The target is actin-related protein 2/3 complex subunit 3 from Neoptera.

Target sequence: MPAFHSSFLKPLEIIGNTAILPIKTQFTGPAPLDVSQDTDIIDEALYYFRANVFFRTYEIKSEADRLLIYITLYITECLKKLQRCSNKSQGQNEMYSLAISRFDIPGDPGFPLNSVYGKPQSQKEADFLRGYLTQVRQETGLRVCEKVFGEDGKPSKWWLCFAKRKFMDKSLSGPGQ

Starting minibinder sequence: PSKFPEDEEIIIFILVAFFSEMKAEDPSSVQKFLEDKEEVEELAKELGVKSAEQLIEYAKKALERIKEEEEQ

In silico complex, binder last:
Amino acid sequence: MPAFHSSFLKPLEIIGNTAILPIKTQFTGPAPLDVSQDTDIIDEALYYFRANVFFRTYEIKSEADRLLIYITLYITECLKKLQRCSNKSQGQNEMYSLAISRFDIPGDPGFPLNSVYGKPQSQKEADFLRGYLTQVRQETGLRVCEKVFGEDGKPSKWWLCFAKRKFMDKSLSGPGQ
Amino acid sequence: PSKFPEDEEIIIFILVAFFSEMKAEDPSSVQKFLEDKEEVEELAKELGVKSAEQLIEYAKKALERIKEEEEQ
Repeated sequence: MPAFHSSFLKPLEIIGNTAILPIKTQFTGPAPLDVSQDTDIIDEALYYFRANVFFRTYEIKSEADRLLIYITLYITECLKKLQRCSNKSQGQNEMYSLAISRFDIPGDPGFPLNSVYGKPQSQKEADFLRGYLTQVRQETGLRVCEKVFGEDGKPSKWWLCFAKRKFMDKSLSGPGQ
Repeated sequence: PSKFPEDEEIIIFILVAFFSEMKAEDPSSVQKFLEDKEEVEELAKELGVKSAEQLIEYAKKALERIKEEEEQ
């Protein structure tokens, strides 16, 4: 069965070998702005998530796939937290806390996919990437919470049932190098 | 909500994932799900599928793919 890959094949900016793509967000950070964009990499990751999360292996076909992989792993972390939440308000609080907690980026010893991700070439690039991924985490958490709790505020089993899946046998919440 | 066009392949693969999880928990759970009209309608709405009938057609294809994988 084929895995689903990012369509954003022509990024304007790359750090290490990970694409820096525009995202639609109100969260402050260094993400590029593209007002003409209807869908972003986070929309793409959410669309593919329930199909892709099942794969224990995944061929990386582009720098955008590396960002897609990161978001896919992060959605899993979001679902792990949200399965313990009773309502949307609690979920929003958990997603805020998760997004801003300390995390590893490519090059850090704890990052689970260092073997296939390139590290930033300078501290300036590392700082940019950390700020960018913070923005990505914040926006992803917001959108996952909307998927899980929807308009009726009841937790969705159609999302939460994937919380224990381990895309590529990796996890952002533990040493998975 | 998805901004992407409906894609039969993605929907079928999502159903493969759902049904594989259900079978791992309880081998009879997929049949019970397909017999529960309210559950089928709920999932159709969740996936943006036009109707419960259309979801069942996708589900049949998903089960065929699961059977093919079990035979490999």

All structures here, and every judgment of whether binding goes up or down, come from computation and have not been checked by experiment.

What happens when the starting binder takes the substitutions F4W/L47M?

Result: Predicted affinity decreases. In the binder's opening loop, W4 lies against target D43, E44 and Y47, as the phenylalanine did. Binder position 47 loses its faint contact with target R50, and binder E69 leaves target M1. Neither substitution can be blamed alone, and the starting design remains the baseline, the design on which the next step builds.

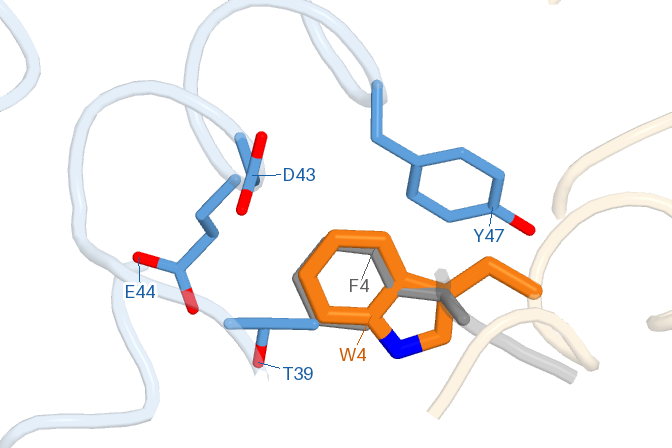
Binder F4W is shown beside target T39, D43, E44 and Y47, with the old side chain gray, the new one orange and target residues blue. Here and below, any dashes link polar atoms that lie close in one sampled model; the text goes by what most predictions agree on, which may be fewer bonds.

How does S2L/L43I compare with the baseline?

Result: It underperforms in silico and is dropped. Binder L2 reaches target T39, where serine had no lasting partner, and I43 in helix 3 still touches target W158. However, binder E42 loses its hydrogen bond to that tryptophan and binder E46 stops resting on it, while binder E9 replaces V16 against target M1. The looser fit around target W158 may outweigh the new loop contact.

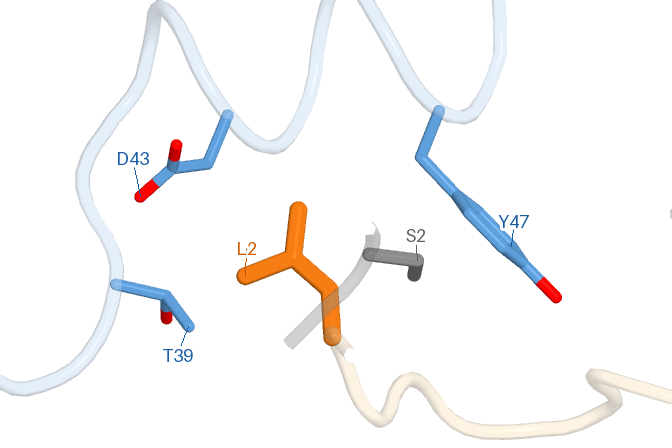
Binder S2L is shown with target T39, D43 and Y47.

What does E39R/E42Q do in helix 3?

Result: The variant is a far poorer predicted binder and is discarded. In the baseline, binder E39 forms a salt bridge with target K157, and binder E42 hydrogen-bonds to target W158. The variant cannot be placed reliably on the target, so its contacts are unknown. Removing both negative charges and putting an arginine near the target's lysine plausibly turns attraction into repulsion.

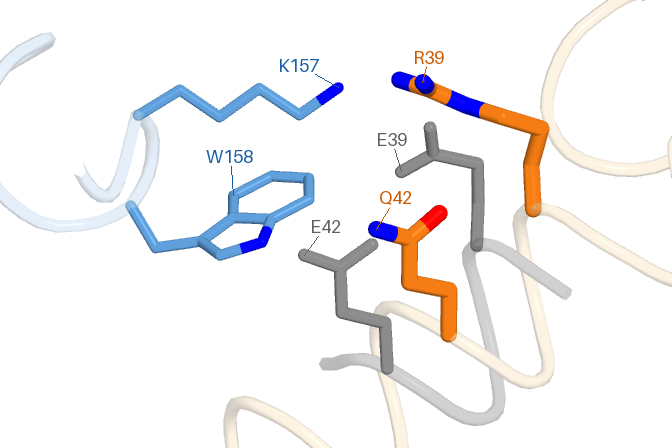
Binder E39R/E42Q is shown with target K157 and W158.

How does the binder respond to E9R in helix 1?

Result: Predicted affinity increases, and E9R enters the baseline. The glutamate only grazed target P2 and F4, whereas the arginine hydrogen-bonds to the backbone of P2 and lies against F4. Arginine can donate a hydrogen bond to a backbone carbonyl, which a charged glutamate cannot, and its long stem suits an aromatic neighbour. That apparently outweighs the separation of binder V16 and E69 from target M1.

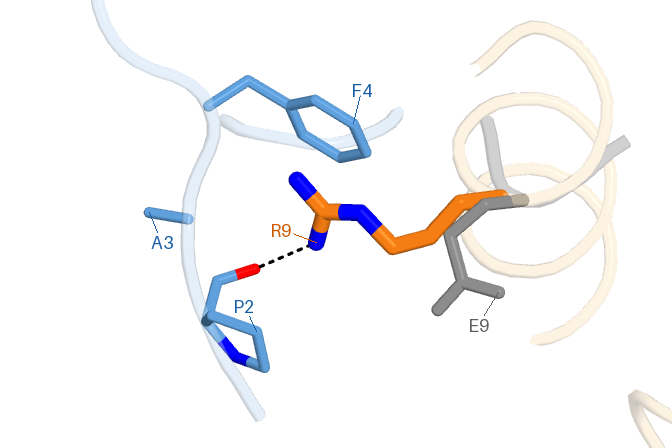
Binder E9R is shown with target P2, A3 and F4.

What follows from S2T/F4E in the binder's opening loop?

Result: Predicted affinity is about unchanged, and the baseline stands. Binder F4 lay across target T39, D43, E44 and Y47, but neither E4 nor T2 holds a lasting contact. Binder E6 meanwhile settles against target F4. Either this compensates, or the loop's aromatic ring contributes less than its contacts suggest.

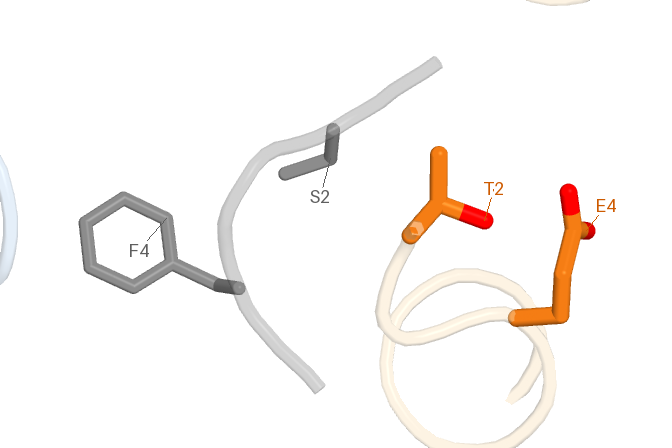
Binder S2T/F4E is shown with the old binder overlaid on the new pose and no target residue near enough to draw.

How does F18M/L47I fare?

Result: It is a poorer predicted binder and is set aside. In helix 1, binder F18 touched target W158, C161 and F162, and the methionine no longer reaches C161. Binder I47 skims target R50 just as the leucine did, while binder E42 loses its hydrogen bond to target W158. A less complete fit on this hydrophobic patch may be responsible, though the substitutions are not separated.

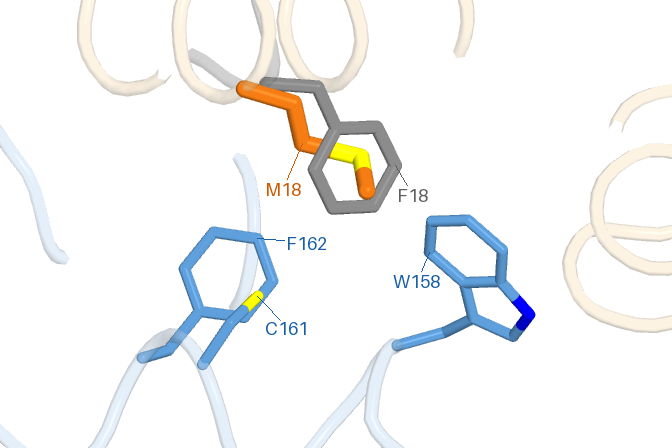
Binder F18M is shown with target W158, C161 and F162.

What is the effect of E42I?

Result: Predicted affinity decreases, so binder E42 stays. The glutamate both rested against target W158 and hydrogen-bonded to it, and isoleucine keeps only the nonpolar contact. Tryptophan has a ring NH that can donate a hydrogen bond, and this single substitution suggests that offering it an acceptor matters.

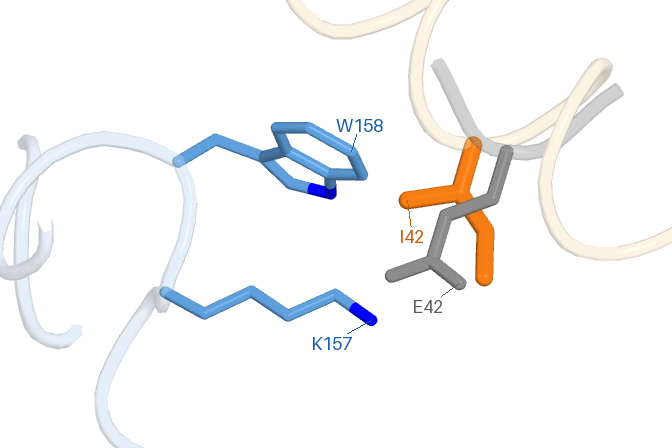
Binder E42I is shown with target K157 and W158.

Where does A17L/L43A leave the design?

Result: The pair underperforms in silico and is not kept. Binder positions 17 and 43 retain their respective partners, target F54 and W158, but their surroundings shift. Binder L15 and L47 meet target W158, and binder E46 hydrogen-bonds to target S156. Meanwhile binder F13 leaves target F4, binder I14 leaves target A51, and binder E42 loses its hydrogen bond. Enlarging one side chain while shrinking the other may seat the helices less favorably.

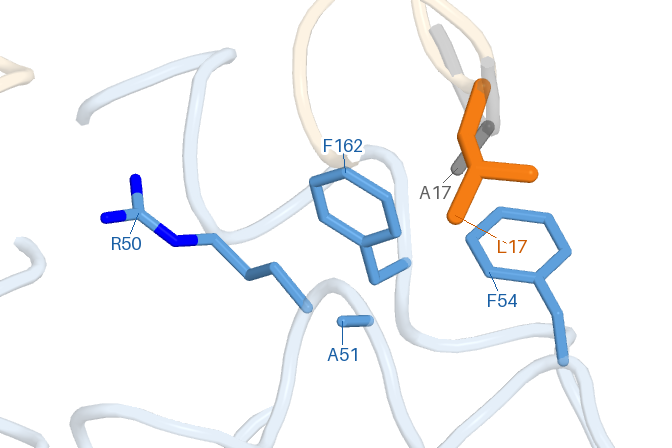
Binder A17L is shown with target R50, A51, F54 and F162.

What happens with F18S/E21D in helix 1?

Result: Predicted affinity decreases, and the baseline is retained. Binder S18 touches target W158 but gives up C161 and F162. Binder D21 keeps the salt bridge to target R165 and adds one to K164. As in the previous step, binder F13, I14 and E42 lose interactions with target F4, A51 and W158, respectively. Extra charge pairing seems unable to make up for these losses.

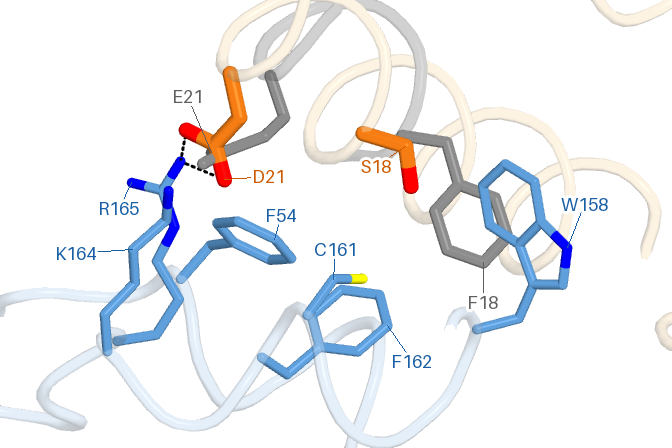
Binder F18S/E21D is shown with target F54, W158, C161, F162, K164 and R165.

How does I10V/E21L, in the same helix, compare?

Result: This is a far better predicted binder, and both substitutions join the baseline. Binder V10 keeps the isoleucine's partners, target F4, Y47 and Y48. Binder position 21 trades its salt bridge with target R165 for nonpolar contact with target F54, C161 and F162. Elsewhere, binder D7 gains a backbone hydrogen bond with target Y47, binder R9 loses its bond to target P2, and binder E69 replaces R65 at target M1.

Covering a hydrophobic patch with leucine is the likeliest explanation, since exposed salt bridges compete with water and often yield little. Still, V10 may share the credit.

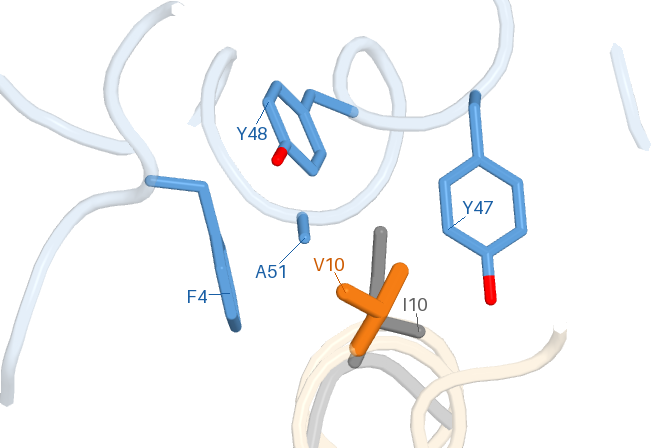
Binder I10V is shown with target F4, Y47, Y48 and A51.

What does D7E/A17N do?

Result: It outperforms the baseline in silico, and both substitutions are carried forward. Binder N17 keeps the alanine's contacts with target F54 and F162 and adds hydrogen bonds to the backbone of target R50 and A51. Near the start of helix 1, binder E7 only brushes target Y47, and the backbone hydrogen bonds from binder positions 5 and 7 to that tyrosine disappear. Binder R9 regains its bond to target P2, and binder F13 reaches target F55. A short amide satisfying backbone groups beside the hydrophobic patch could explain the gain, although this step does not isolate it.

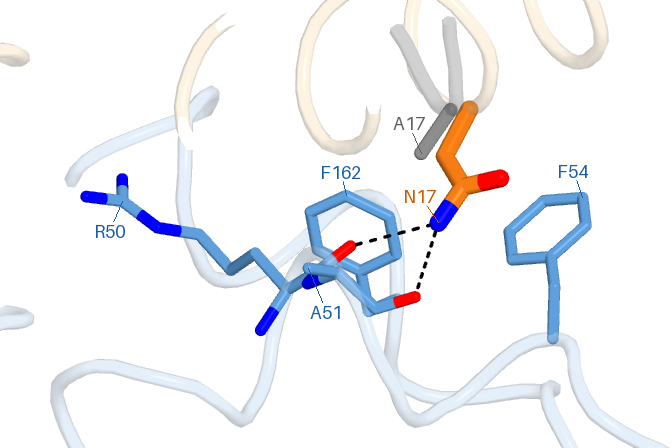
Binder A17N is shown with target R50, A51, F54 and F162.

How does the design fare with E6H/F18I?

Result: It performs about equally in silico and is not adopted. In the loop, binder H6 rests on target F4, which the glutamate hardly reached. Binder I18 keeps target W158 and F162 but loses C161. Binder M22 and F33 close in on target W158, while binder E69 leaves target M1. Gains and losses may cancel, so the ring at position 18 appears replaceable in some settings.

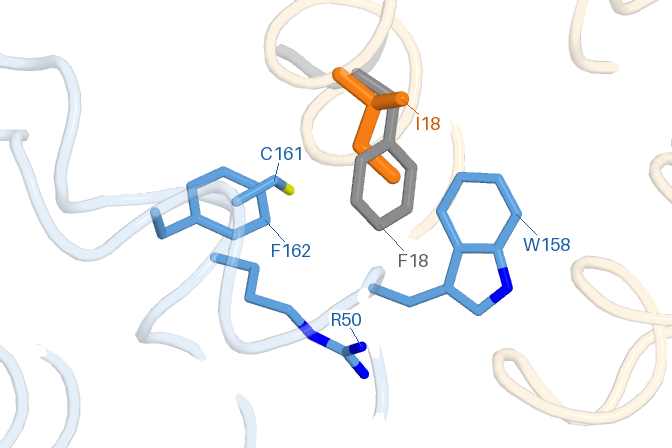
Binder F18I is shown with target R50, W158, C161 and F162.

What is the outcome of F4V/L47W?

Result: Predicted affinity decreases sharply, and the pair is discarded. Binder V4 loses the phenylalanine's hold on target T39, D43, E44 and Y47, while binder W47 only skims target R50 and W158. Binder E6 gains a hydrogen bond to target Y48, but binder N17 and F18 leave target F162, and binder E46 loses its salt bridge with target R50. Since losing the same loop contacts was tolerated with S2T/F4E, the bulky W47 may be disturbing the central interface.

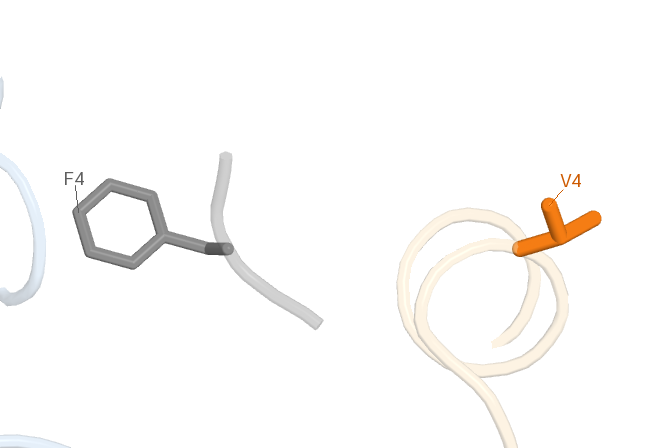
Binder F4V is shown with the old binder overlaid on the new pose and no target residue within drawing range.

What happens when helix 3 takes E46I?

Result: The variant is a poorer predicted binder and is not kept. Binder E46 formed a salt bridge with target R50, hydrogen-bonded to W159 and lay against W158. Isoleucine preserves only the last of these, and binder E69 also leaves target M1. This site seems to call for a polar group.

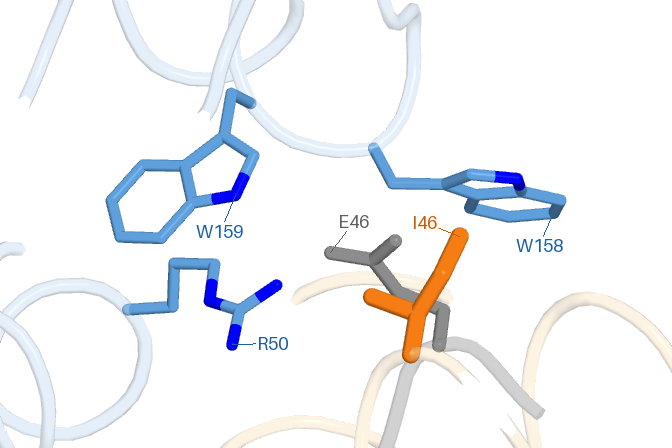
Binder E46I is shown with target R50, W158 and W159.

What happens when the same position takes E46S?

Result: Predicted affinity stays roughly level, and the baseline keeps E46. Binder S46 hydrogen-bonds to target R50 through both backbone and side chain and still touches target W158, as binder M22 and F33 now do. The bond to target W159 goes, along with the contacts of binder F13, N17 and E69 with target A51, F162 and M1, respectively. Set beside E46I, this suggests that a polar link to target R50 matters more than the charge itself.

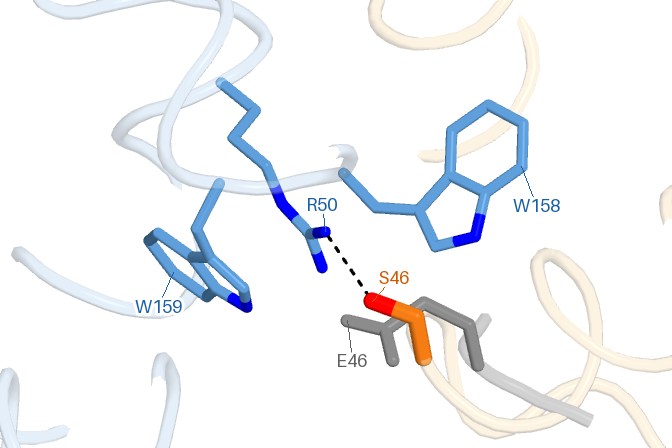
Binder E46S is shown with target R50, W158 and W159.

What does P1K do at the binder's N-terminus?

Result: It gives a comparable predicted binder and is not carried forward. The proline grazed target D38, and the lysine grazes target Y47 instead. Neither engages the target firmly, as might be expected of a loose chain end.

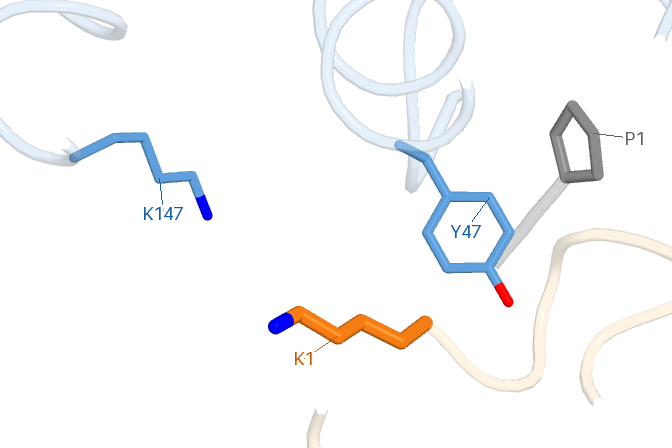
Binder P1K is shown with target Y47 and K147, the old binder overlaid on the new pose.

How does F4W fare on its own?

Result: It roughly matches the baseline in silico, so binder F4 stays. Either ring lies across target T39, D43, E44 and Y47, and the larger one finds no new partner. This points toward L47M as the liability in the first step, although the baseline has changed since then.

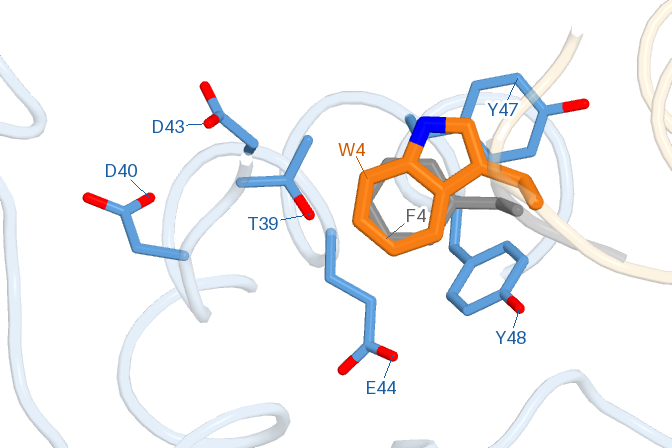
Binder F4W is shown with target T39, D40, D43, E44, Y47 and Y48.

What is the effect of N17E in helix 1?

Result: It underperforms in silico, and binder N17 is retained. The glutamate still touches target F54 and F162 and gains a salt bridge with R165, but the hydrogen bonds to the backbone of target R50 and A51 vanish. Binder L21 also loses target F162. Glutamate lacks the amide's hydrogen-bond donor, which supports the idea that those backbone bonds are worth more here than a charge pair.

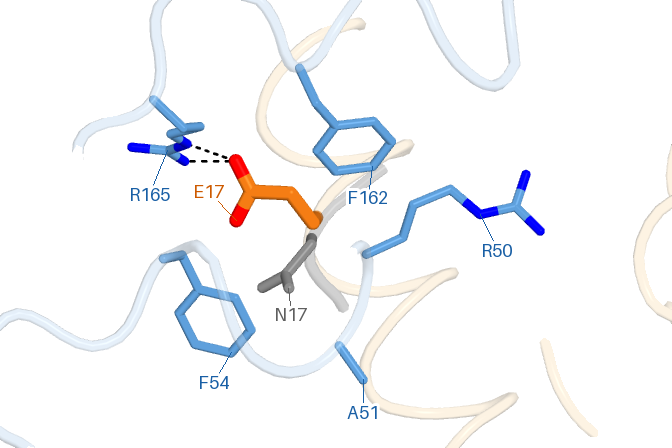
Binder N17E is shown with target R50, A51, F54, F162 and R165.

Which design comes out best overall?

The design carrying D7E/E9R/I10V/A17N/E21L does. It is a far better predicted binder than the start, and its interface is modelled with confidence.

Final sequence: PSKFPEEERVIIFILVNFFSLMKAEDPSSVQKFLEDKEEVEELAKELGVKSAEQLIEYAKKALERIKEEEEQ

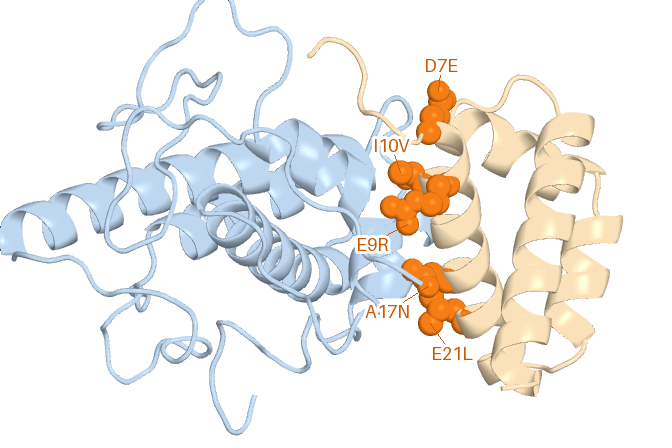
The whole final complex is shown with the target pale blue, the binder pale orange and the side chains that differ from the start as orange spheres.

What does this target want from a binder?

The predictions favor a largely nonpolar face on helix 1. Binder V10, F13 and I14 cover the target's N-terminus and its surface from Y47 to F55, while binder F18 and L21 cover the patch formed by target F54, W158, C161 and F162. Sizeable hydrophobic side chains appear to suit positions 18 and 21, though both were changed only alongside other positions. Hydrogen-bond donors that reach the target's backbone complete this face, with arginine favored at 9 and asparagine at 17.

On helix 3, the predictions favor polar partners around target W158, which binder L43 also touches. These are an acid at 39 facing target K157, an acceptor such as glutamate at 42, and glutamate or serine at 46 to engage target R50. The binder's opening loop is more permissive: phenylalanine and tryptophan serve about equally at 4, and position 1 seems to matter little.

The predictions argue against isoleucine at binder 42 or 46, glutamate at 17, and removing the acids at 39 and 42 together. Every variant that replaces binder L43 or L47 also underperforms in silico, though always with a second substitution present. Near target R165, nonpolar coverage and backbone hydrogen bonds appear to do more for predicted affinity than salt bridges do.